# Mutating a nanobody against Pseudomonas sirB1

The nanobody covers a mostly helical surface of the Pseudomonas protein sirB1, where exposed aliphatic side chains lie among acidic groups and arginines. All structures and outcomes here are computed rather than measured, so every effect on binding is a prediction.

Target sequence: MIRQFGPTMQLRAEHMTRATPTSMLQRLSRNLRHLHQINDDFLAALKDADRIVELGQATSGDHLARASLYQLLECPQAERFDLERALLLSEDPLQRIELAERLSRLPANHSVH

Starting nanobody: QVKLQESGGGLVQPGESLTLSCAVSVRNGRIGIMGWYRQAPGKQREMVASITRYGTAIYLDSVKGRFTVSRDNTKNTVKLQMNSLKPEDTAIYYCNARSGFTDPNDRYWGQGTQVTVSS

Co-folded model of the target and the binder:
Amino acid sequence: MIRQFGPTMQLRAEHMTRATPTSMLQRLSRNLRHLHQINDDFLAALKDADRIVELGQATSGDHLARASLYQLLECPQAERFDLERALLLSEDPLQRIELAERLSRLPANHSVH
Amino acid sequence: QVKLQESGGGLVQPGESLTLSCAVSVRNGRIGIMGWYRQAPGKQREMVASITRYGTAIYLDSVKGRFTVSRDNTKNTVKLQMNSLKPEDTAIYYCNARSGFTDPNDRYWGQGTQVTVSS
């Protein structure tokens, strides 16, 4: 039984009034990702973050969340990919500055095949 | 759960200085951009100064050269040094912090601290 199921699994009325199957799955996956992040279950959070991106129309915040999970899991190539997408999609000038700085501080050419 | 607490406001005369401080209490949270916004009566809230986790500072044009924002990432504190204060700087000053881990729309606000510069 999932004791933390309530707030993250509840659908608000605004989500239900305009939901499509894909948008409903994205909302649920964002809630589950957040729940797992709170519980420090970063591998489970990553599975939900992957689903959000695979469903399409991922936001800047969706990519940032997955990048942060890859940072914790010490996967800098995957982190870079998501930060570049987050930067491309960001419409917030302050956030764009910080994302660019974060990208510039990632290890360069340390990737392994 | 994130809590922001401002301090350092008060009543001063033109030309004087104040230092605002904001402490962010968060369990295992990662804080991205921190900064200060202000709102005078009947006006919209405006960004005064923001600072990235890497130390890049952005200022409202009217405060450049007078105000300095700084942060301590170990303590998750942000400070605003306000020099050469003018009556038009009178406002409620709010600390702001943004999530550095998840959605950039996760923004946290303090309750505000009053700064009054009497003419």

Numbering is sequential along each chain and follows no antibody scheme. At the start, CDR1 and CDR2 lie against the target helix running from Leu94 to Arg105, while CDR3 reaches target Asp92, Gln37 and the helix around Ser68. Each design is made from the best so far, the baseline.

## Arg98His + Phe101Gln

In CDR3, Arg98 forms a salt bridge with target Asp92 and leans on Leu94, while Phe101 lies against target Gln37, Ser68 and Leu72. Per the model, the pair probably lowers affinity sharply, and the baseline stays. No reliable pose emerges. Losing both a charge and an aromatic surface may be too much at once.

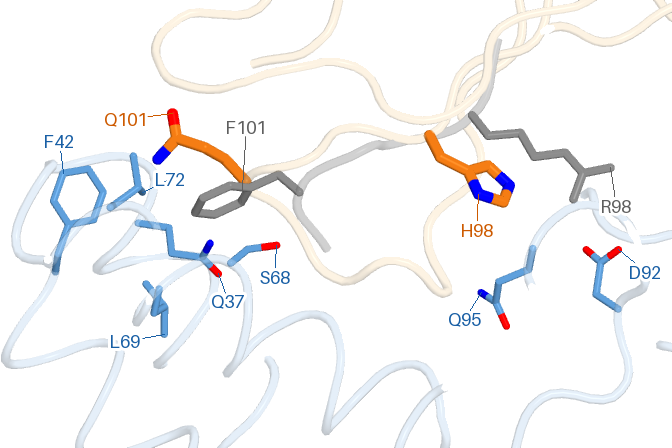
Arg98His and Phe101Gln, with old side chains gray, new ones orange, and target residues including Gln37, Ser68 and Asp92 blue. Dashes in these pictures mark polar contacts in a single prediction; the text goes by what most predictions agree on, which may be fewer bonds.

## Arg30Leu + Tyr54Pro

CDR1 Arg30 grazes target Leu72, and CDR2 Tyr54 spreads over target Glu98, Glu101, Arg102 and Arg105. The predicted verdict is a large loss, so neither mutation is kept. The binder cannot be placed with confidence, perhaps because proline removes the broad aromatic contact and constrains the loop.

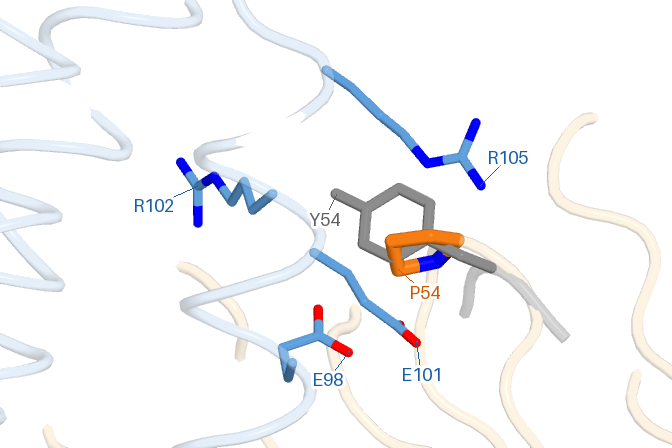
Tyr54Pro beside target Glu98, Glu101, Arg102 and Arg105.

## Ser50Val + Ile58Tyr

Both CDR2 residues touch target Leu94, and Ile58 also meets target Ile97. This design is predicted to bind far worse and is dropped. Its pose is uncertain, but larger side chains may crowd this small hydrophobic patch.

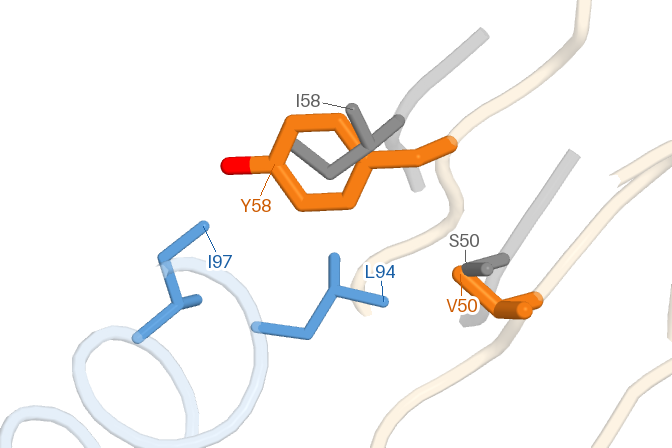
Ser50Val and Ile58Tyr near target Leu94 and Ile97.

## Tyr54Phe + Arg107Asn

Tyr54 covers the target helix around Glu101, and CDR3 Arg107 pairs with target Asp92. With both mutations in place, modelled binding about matches the baseline, which stays. Phe54 retains target Glu101, Arg102 and Arg105 but leaves Glu98, and Asn107 finds no lasting partner. The hydroxyl and this salt bridge both look dispensable.

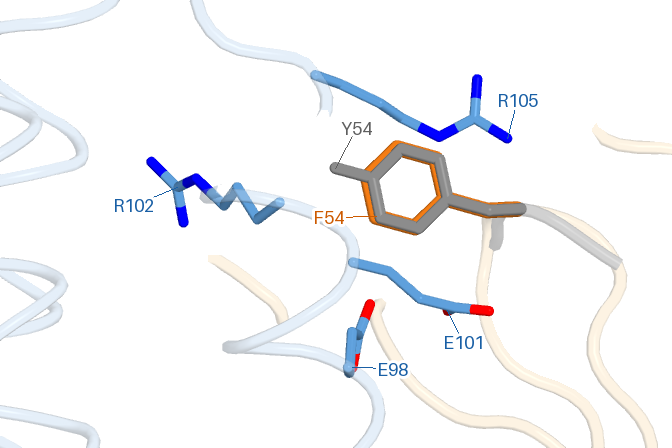
Tyr54Phe with target Glu98, Glu101, Arg102 and Arg105.

## Thr56Asn + Phe101Tyr

CDR2 Thr56 hydrogen-bonds to target Glu101, while Phe101 sits among target Gln37, Ser68 and Leu72. Introduced together, the mutations severely impair predicted binding and are discarded. There is no trustworthy pose to inspect. The added hydroxyl might fit poorly, or asparagine might miss threonine's hydrogen bond.

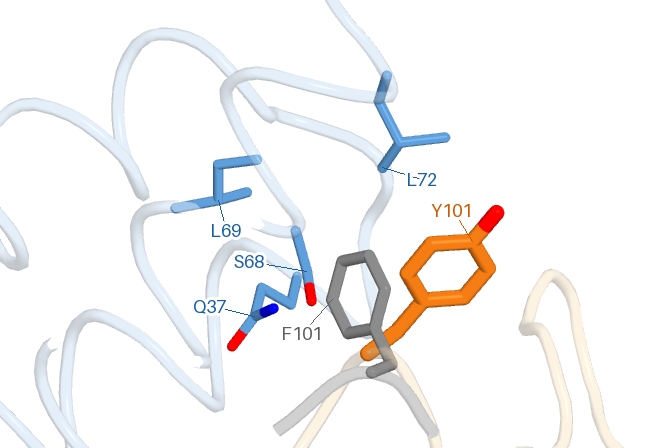
Phe101Tyr near target Gln37, Ser68, Leu69 and Leu72.

## Ile33Asn + Arg98Leu

CDR1 Ile33 rests on target Leu94 and Glu98, and Arg98 meets target Asp92 and Leu94. Of the two designs, the baseline is by far the better predicted binder. The variant has no dependable pose, though a polar amide is plausibly a poor neighbour for the target's leucine.

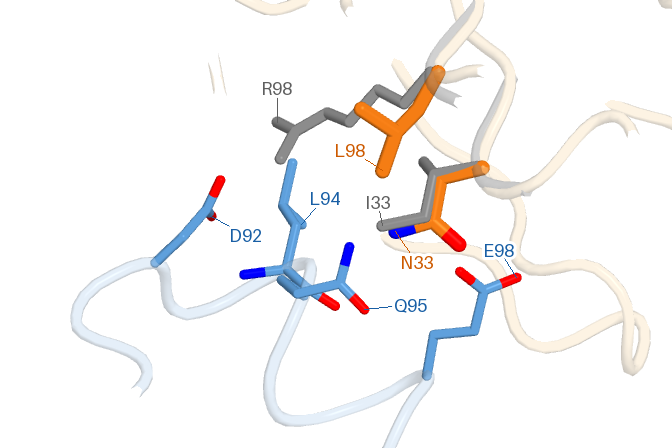
Ile33Asn and Arg98Leu laid onto the earlier pose, near target Asp92, Leu94 and Glu98.

## Arg53Ala + Thr56Ser

CDR2 Arg53 forms a salt bridge with target Glu98 but sits near the target's positive Arg102. Thr56 bonds to target Glu101. Per the model, affinity probably changes little, and the baseline stays. Ala53 keeps a backbone hydrogen bond to Glu98, and Ser56 still bonds to Glu101. Relief of repulsion may offset the lost salt bridge.

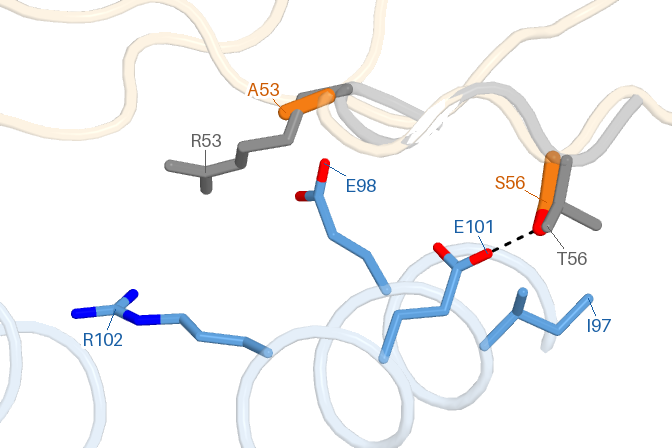
Arg53Ala and Thr56Ser beside target Glu98, Glu101 and Arg102.

## Arg98Ile + Gly100Asp

Arg98 pairs with target Asp92, while nearby Gly100 only brushes target Ser68 and Arg102. The computed verdict is neutral, and the pair is not carried forward. Ile98 makes no steady contact, but Asp100 forms a salt bridge with Arg102, so one ion pair may be replacing another.

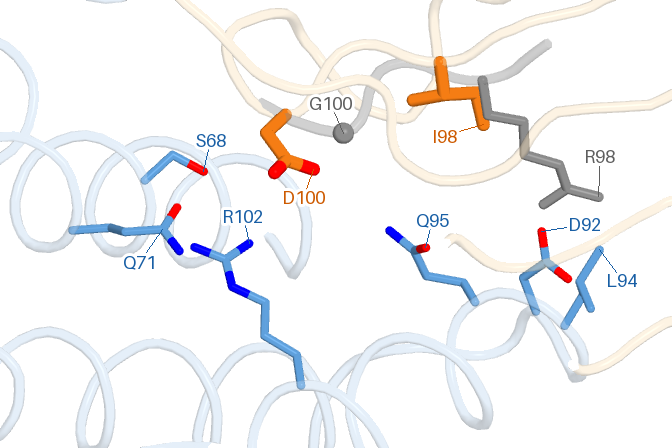
Arg98Ile and Gly100Asp with target Ser68, Asp92 and Arg102.

## Tyr54Arg + Ile58Tyr

Tyr54 lies across the target's glutamates and arginines, and Ile58 covers target Leu94 and Ile97. The result is expected to be a much worse binder and is set aside. No clear pose forms. Arginine could repel target Arg102 and Arg105, and Ile58Tyr has now appeared in two large losses, so either could be responsible.

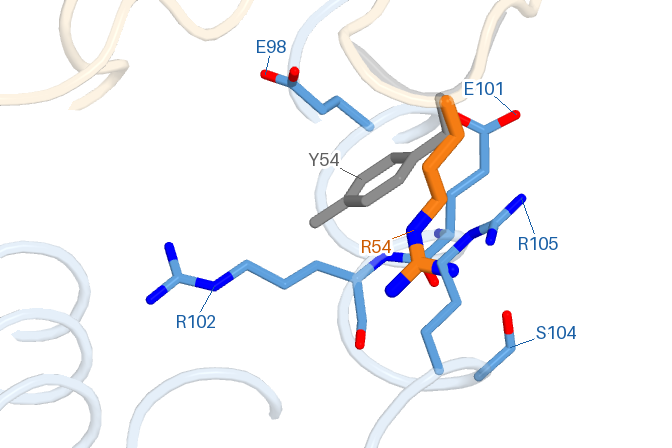
Tyr54Arg laid onto the earlier pose, beside target Glu101, Arg102 and Arg105.

## Ile33Val + Gly100Pro

Ile33 contacts target Leu94 and Glu98, while Gly100 skims target Ser68 and Arg102. With these mutations, predicted engagement is far worse, and the baseline stands. The pose is unresolved. Valine offers less packing surface, and proline may forbid a backbone shape that CDR3 needs.

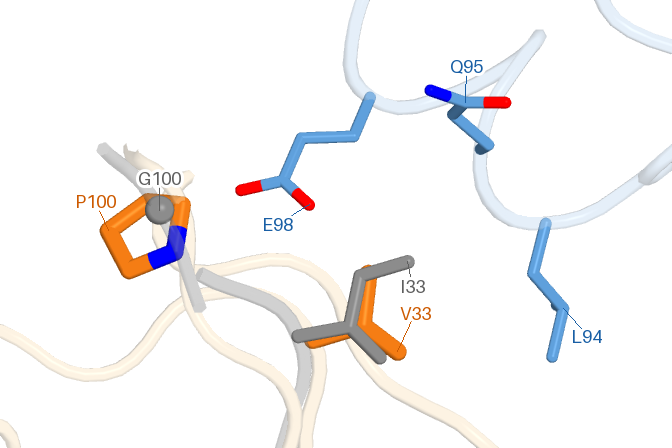
Ile33Val and Gly100Pro with target Leu94, Gln95 and Glu98.

## Gly32Ser + Arg98Leu

CDR1 Gly32 just reaches target Glu98, and Arg98 contacts target Asp92 and Leu94. In this binder the pair greatly weakens modelled binding and is rejected, with no convincing pose. Since Arg98 has already been replaced without net cost, suspicion falls partly on crowding at position 32, although Arg98Leu also figures in an earlier loss.

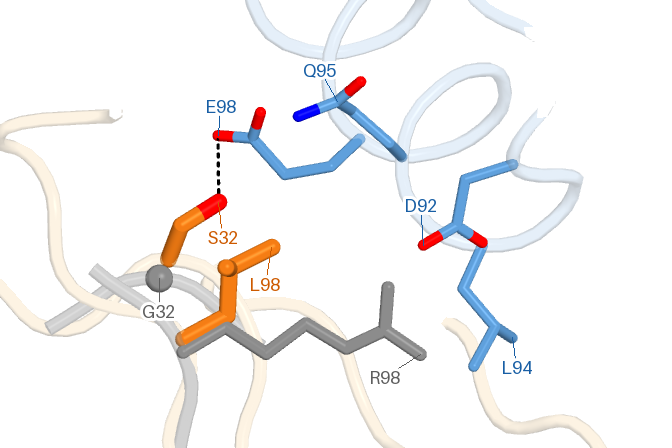
Gly32Ser and Arg98Leu near target Asp92, Leu94 and Glu98.

## Arg53Ser + Thr102Ile

Arg53 lies between the opposite charges of target Glu98 and Arg102. CDR3 Thr102 lightly touches target Gln37, Leu64 and Ala65. Of the two designs, the variant is the better predicted binder and becomes the baseline.

Ser53 bonds to Glu98 through both side chain and backbone, without placing a positive charge by Arg102. Ile102 packs against Gln37 and adds a backbone hydrogen bond to it. Either change could explain the gain.

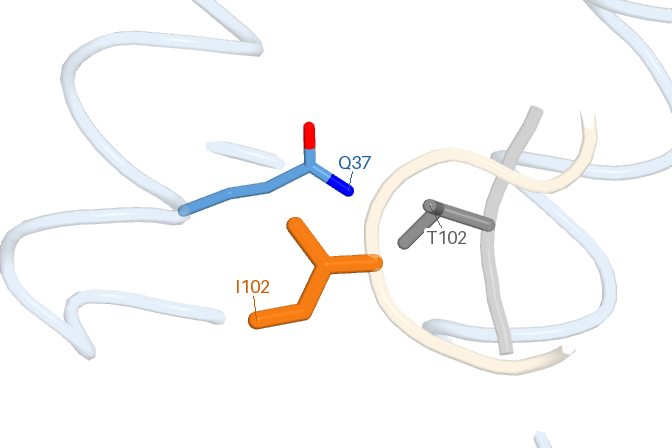
Thr102Ile beside target Gln37, with the old binder laid onto the new pose.

## Asn28Tyr + Ile33Tyr

In CDR1, Asn28 hardly reaches target Asp40, while Ile33 sits on target Leu94 and Glu98. Per the model, the pair probably boosts affinity, and both are carried forward.

Tyr28 now rests on target Ile38. Tyr33 lies along target Asp92, Leu94 and Gln95 and hydrogen-bonds to Asp92, which loses its salt bridge with binder Arg107. Tyrosine seems suited to this mixed patch, offering a ring to the leucine and a hydroxyl to the carboxylate.

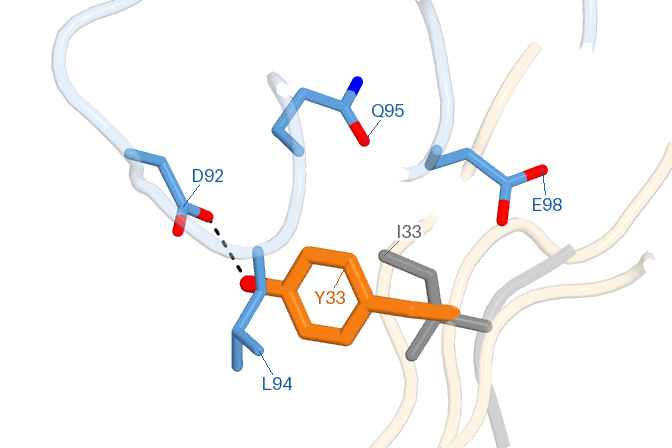
Ile33Tyr with target Asp92, Leu94, Gln95 and Glu98.

## Tyr54His + Pro104Ser

Tyr54 covers target Glu101, Arg102 and Arg105, and CDR3 Pro104 nestles against target Gly61, Leu64 and Ala65. The predicted verdict is a loss, so the baseline stays. His54 keeps the same partners, whereas Ser104 holds none, which points toward lost proline packing as the likelier cause.

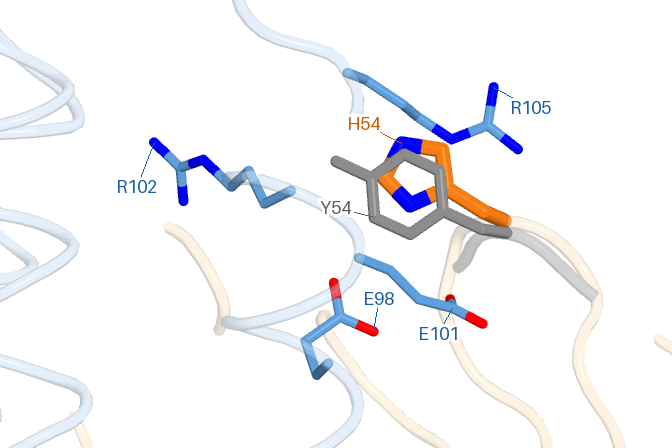
Tyr54His beside target Glu101, Arg102 and Arg105.

## Gly100Asp + Asn105Asp

Gly100 now makes a backbone hydrogen bond to target Ser68, and CDR3 Asn105 grazes target Thr59 and Gly61. This design is predicted to be a better binder and becomes the baseline.

Asp100 again pairs with target Arg102. Asp105 hydrogen-bonds to Thr59 and the Gly61 backbone, despite the nearby target Asp62. A carboxylate generally suits the exposed amides at the start of a helix, though the two contributions cannot be separated.

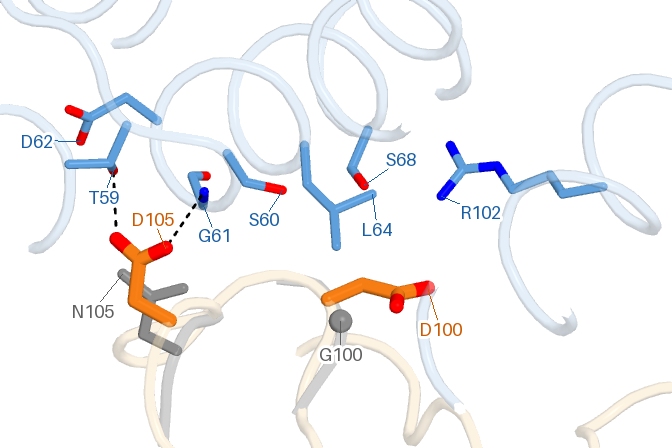
Gly100Asp and Asn105Asp with target Thr59, Gly61, Ser68 and Arg102.

## Tyr33Phe + Asp105Glu

Tyr33 hydrogen-bonds to target Asp92, and Asp105 to target Thr59 and Gly61. With both replaced, modelled engagement is worse, and the baseline holds. Phe33 keeps target Leu94 and Gln95 but loses Asp92, while Glu105 preserves its hydrogen bonds. The missing hydroxyl is the more plausible cost, though glutamate's flexibility could contribute.

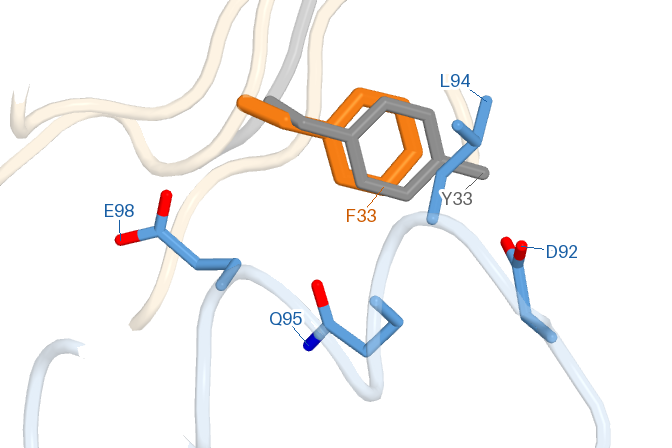
Tyr33Phe near target Asp92, Leu94 and Gln95.

## Gly32Arg + Ile58Leu

Gly32 brushes target Glu98, and Ile58 touches target Ile97. Together the mutations strongly impair predicted binding and are dropped. Arg32 presses on Glu98 and Leu58 covers target Leu94 and Ile97, but binder Tyr33 and Arg98 lose packing against target Asp92. Bulk at position 32 may disturb its neighbours, although the contacts hardly explain so large a loss.

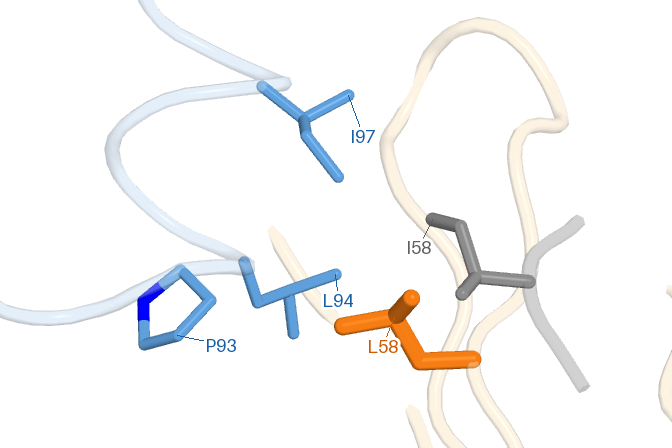
Ile58Leu beside target Pro93, Leu94 and Ile97.

## Arg98Ala + Ile102Asn

Arg98 bridges to target Asp92 and lies against Gln95, while Ile102 by now only skims target His34. Between variant and baseline, the model favors the variant, which takes over.

Ala98 scarcely touches Gln95. Asn102 packs against His34 and makes a backbone hydrogen bond to target Arg33. Binder Phe101 also moves to His34, and Asp100 trades target Arg102 for a hydrogen bond to Ser68. The gain may come from CDR3 resettling as a whole.

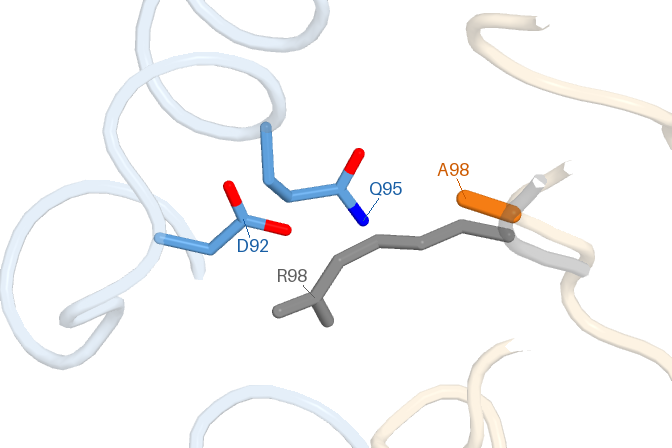
Arg98Ala with target Asp92 and Gln95.

## Gly32Ala + Asp105Thr

Gly32 sits at the edge of target Glu98, and Asp105 bonds to target Thr59 and Gly61. Per the model, affinity probably falls steeply, and the baseline stays. The pose shifts, with Ala32 against Glu98 and Thr105 lacking a steady partner. Crowding in CDR1 and lost hydrogen bonds in CDR3 could both matter.

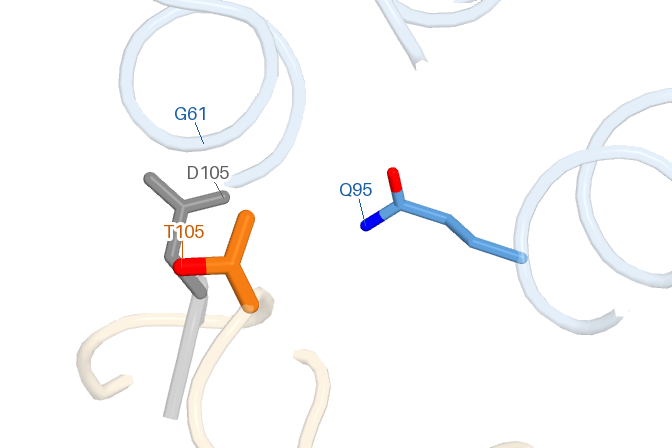
Asp105Thr with target Gly61 and Gln95, the old binder laid onto the new pose.

## Asn28Tyr + Ile33Tyr + Arg53Ser + Arg98Ala + Gly100Asp + Thr102Asn + Asn105Asp

The best design carries these mutations and is the baseline reached with Arg98Ala + Ile102Asn. It is predicted to bind far better than the starting nanobody, through a confidently modelled interface.

Final nanobody: QVKLQESGGGLVQPGESLTLSCAVSVRYGRIGYMGWYRQAPGKQREMVASITSYGTAIYLDSVKGRFTVSRDNTKNTVKLQMNSLKPEDTAIYYCNAASDFNDPDDRYWGQGTQVTVSS

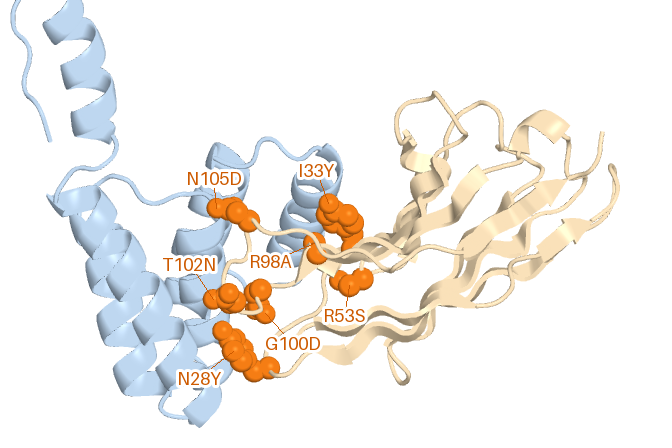
The final complex, with the target pale blue, the binder pale orange and side chains that differ from the start as orange spheres.

## What this target wants from a binder

Mutations come in pairs here, so preferences at single positions are inferences. Along the target's Asp92 to Arg105 stretch, the predictions favor tyrosine at binder position 33 for packing and hydrogen bonding, an aromatic ring at 54, and small hydroxyl side chains at 52, 53 and 56 facing the glutamates. Binder Ser50 and Ile58 cover the hydrophobic patch at target Leu94 and Ile97.

Near target Gly61, they favor proline at binder position 104 and aspartate at 105. Binder Tyr28, Phe101 and Asn102 gather around target His34, while Asp100 can serve either target Ser68 or Arg102. Arginines at binder positions 53, 98 and 107 appear replaceable in suitable combinations, despite their salt bridges.

The predictions argue against replacing binder Gly32, since every design that does so fares far worse. They also disfavor designs with proline at 54 or 100, arginine at 54, tyrosine at 58, leucine or histidine at 98, glutamine or tyrosine at 101, or a small side chain at 33.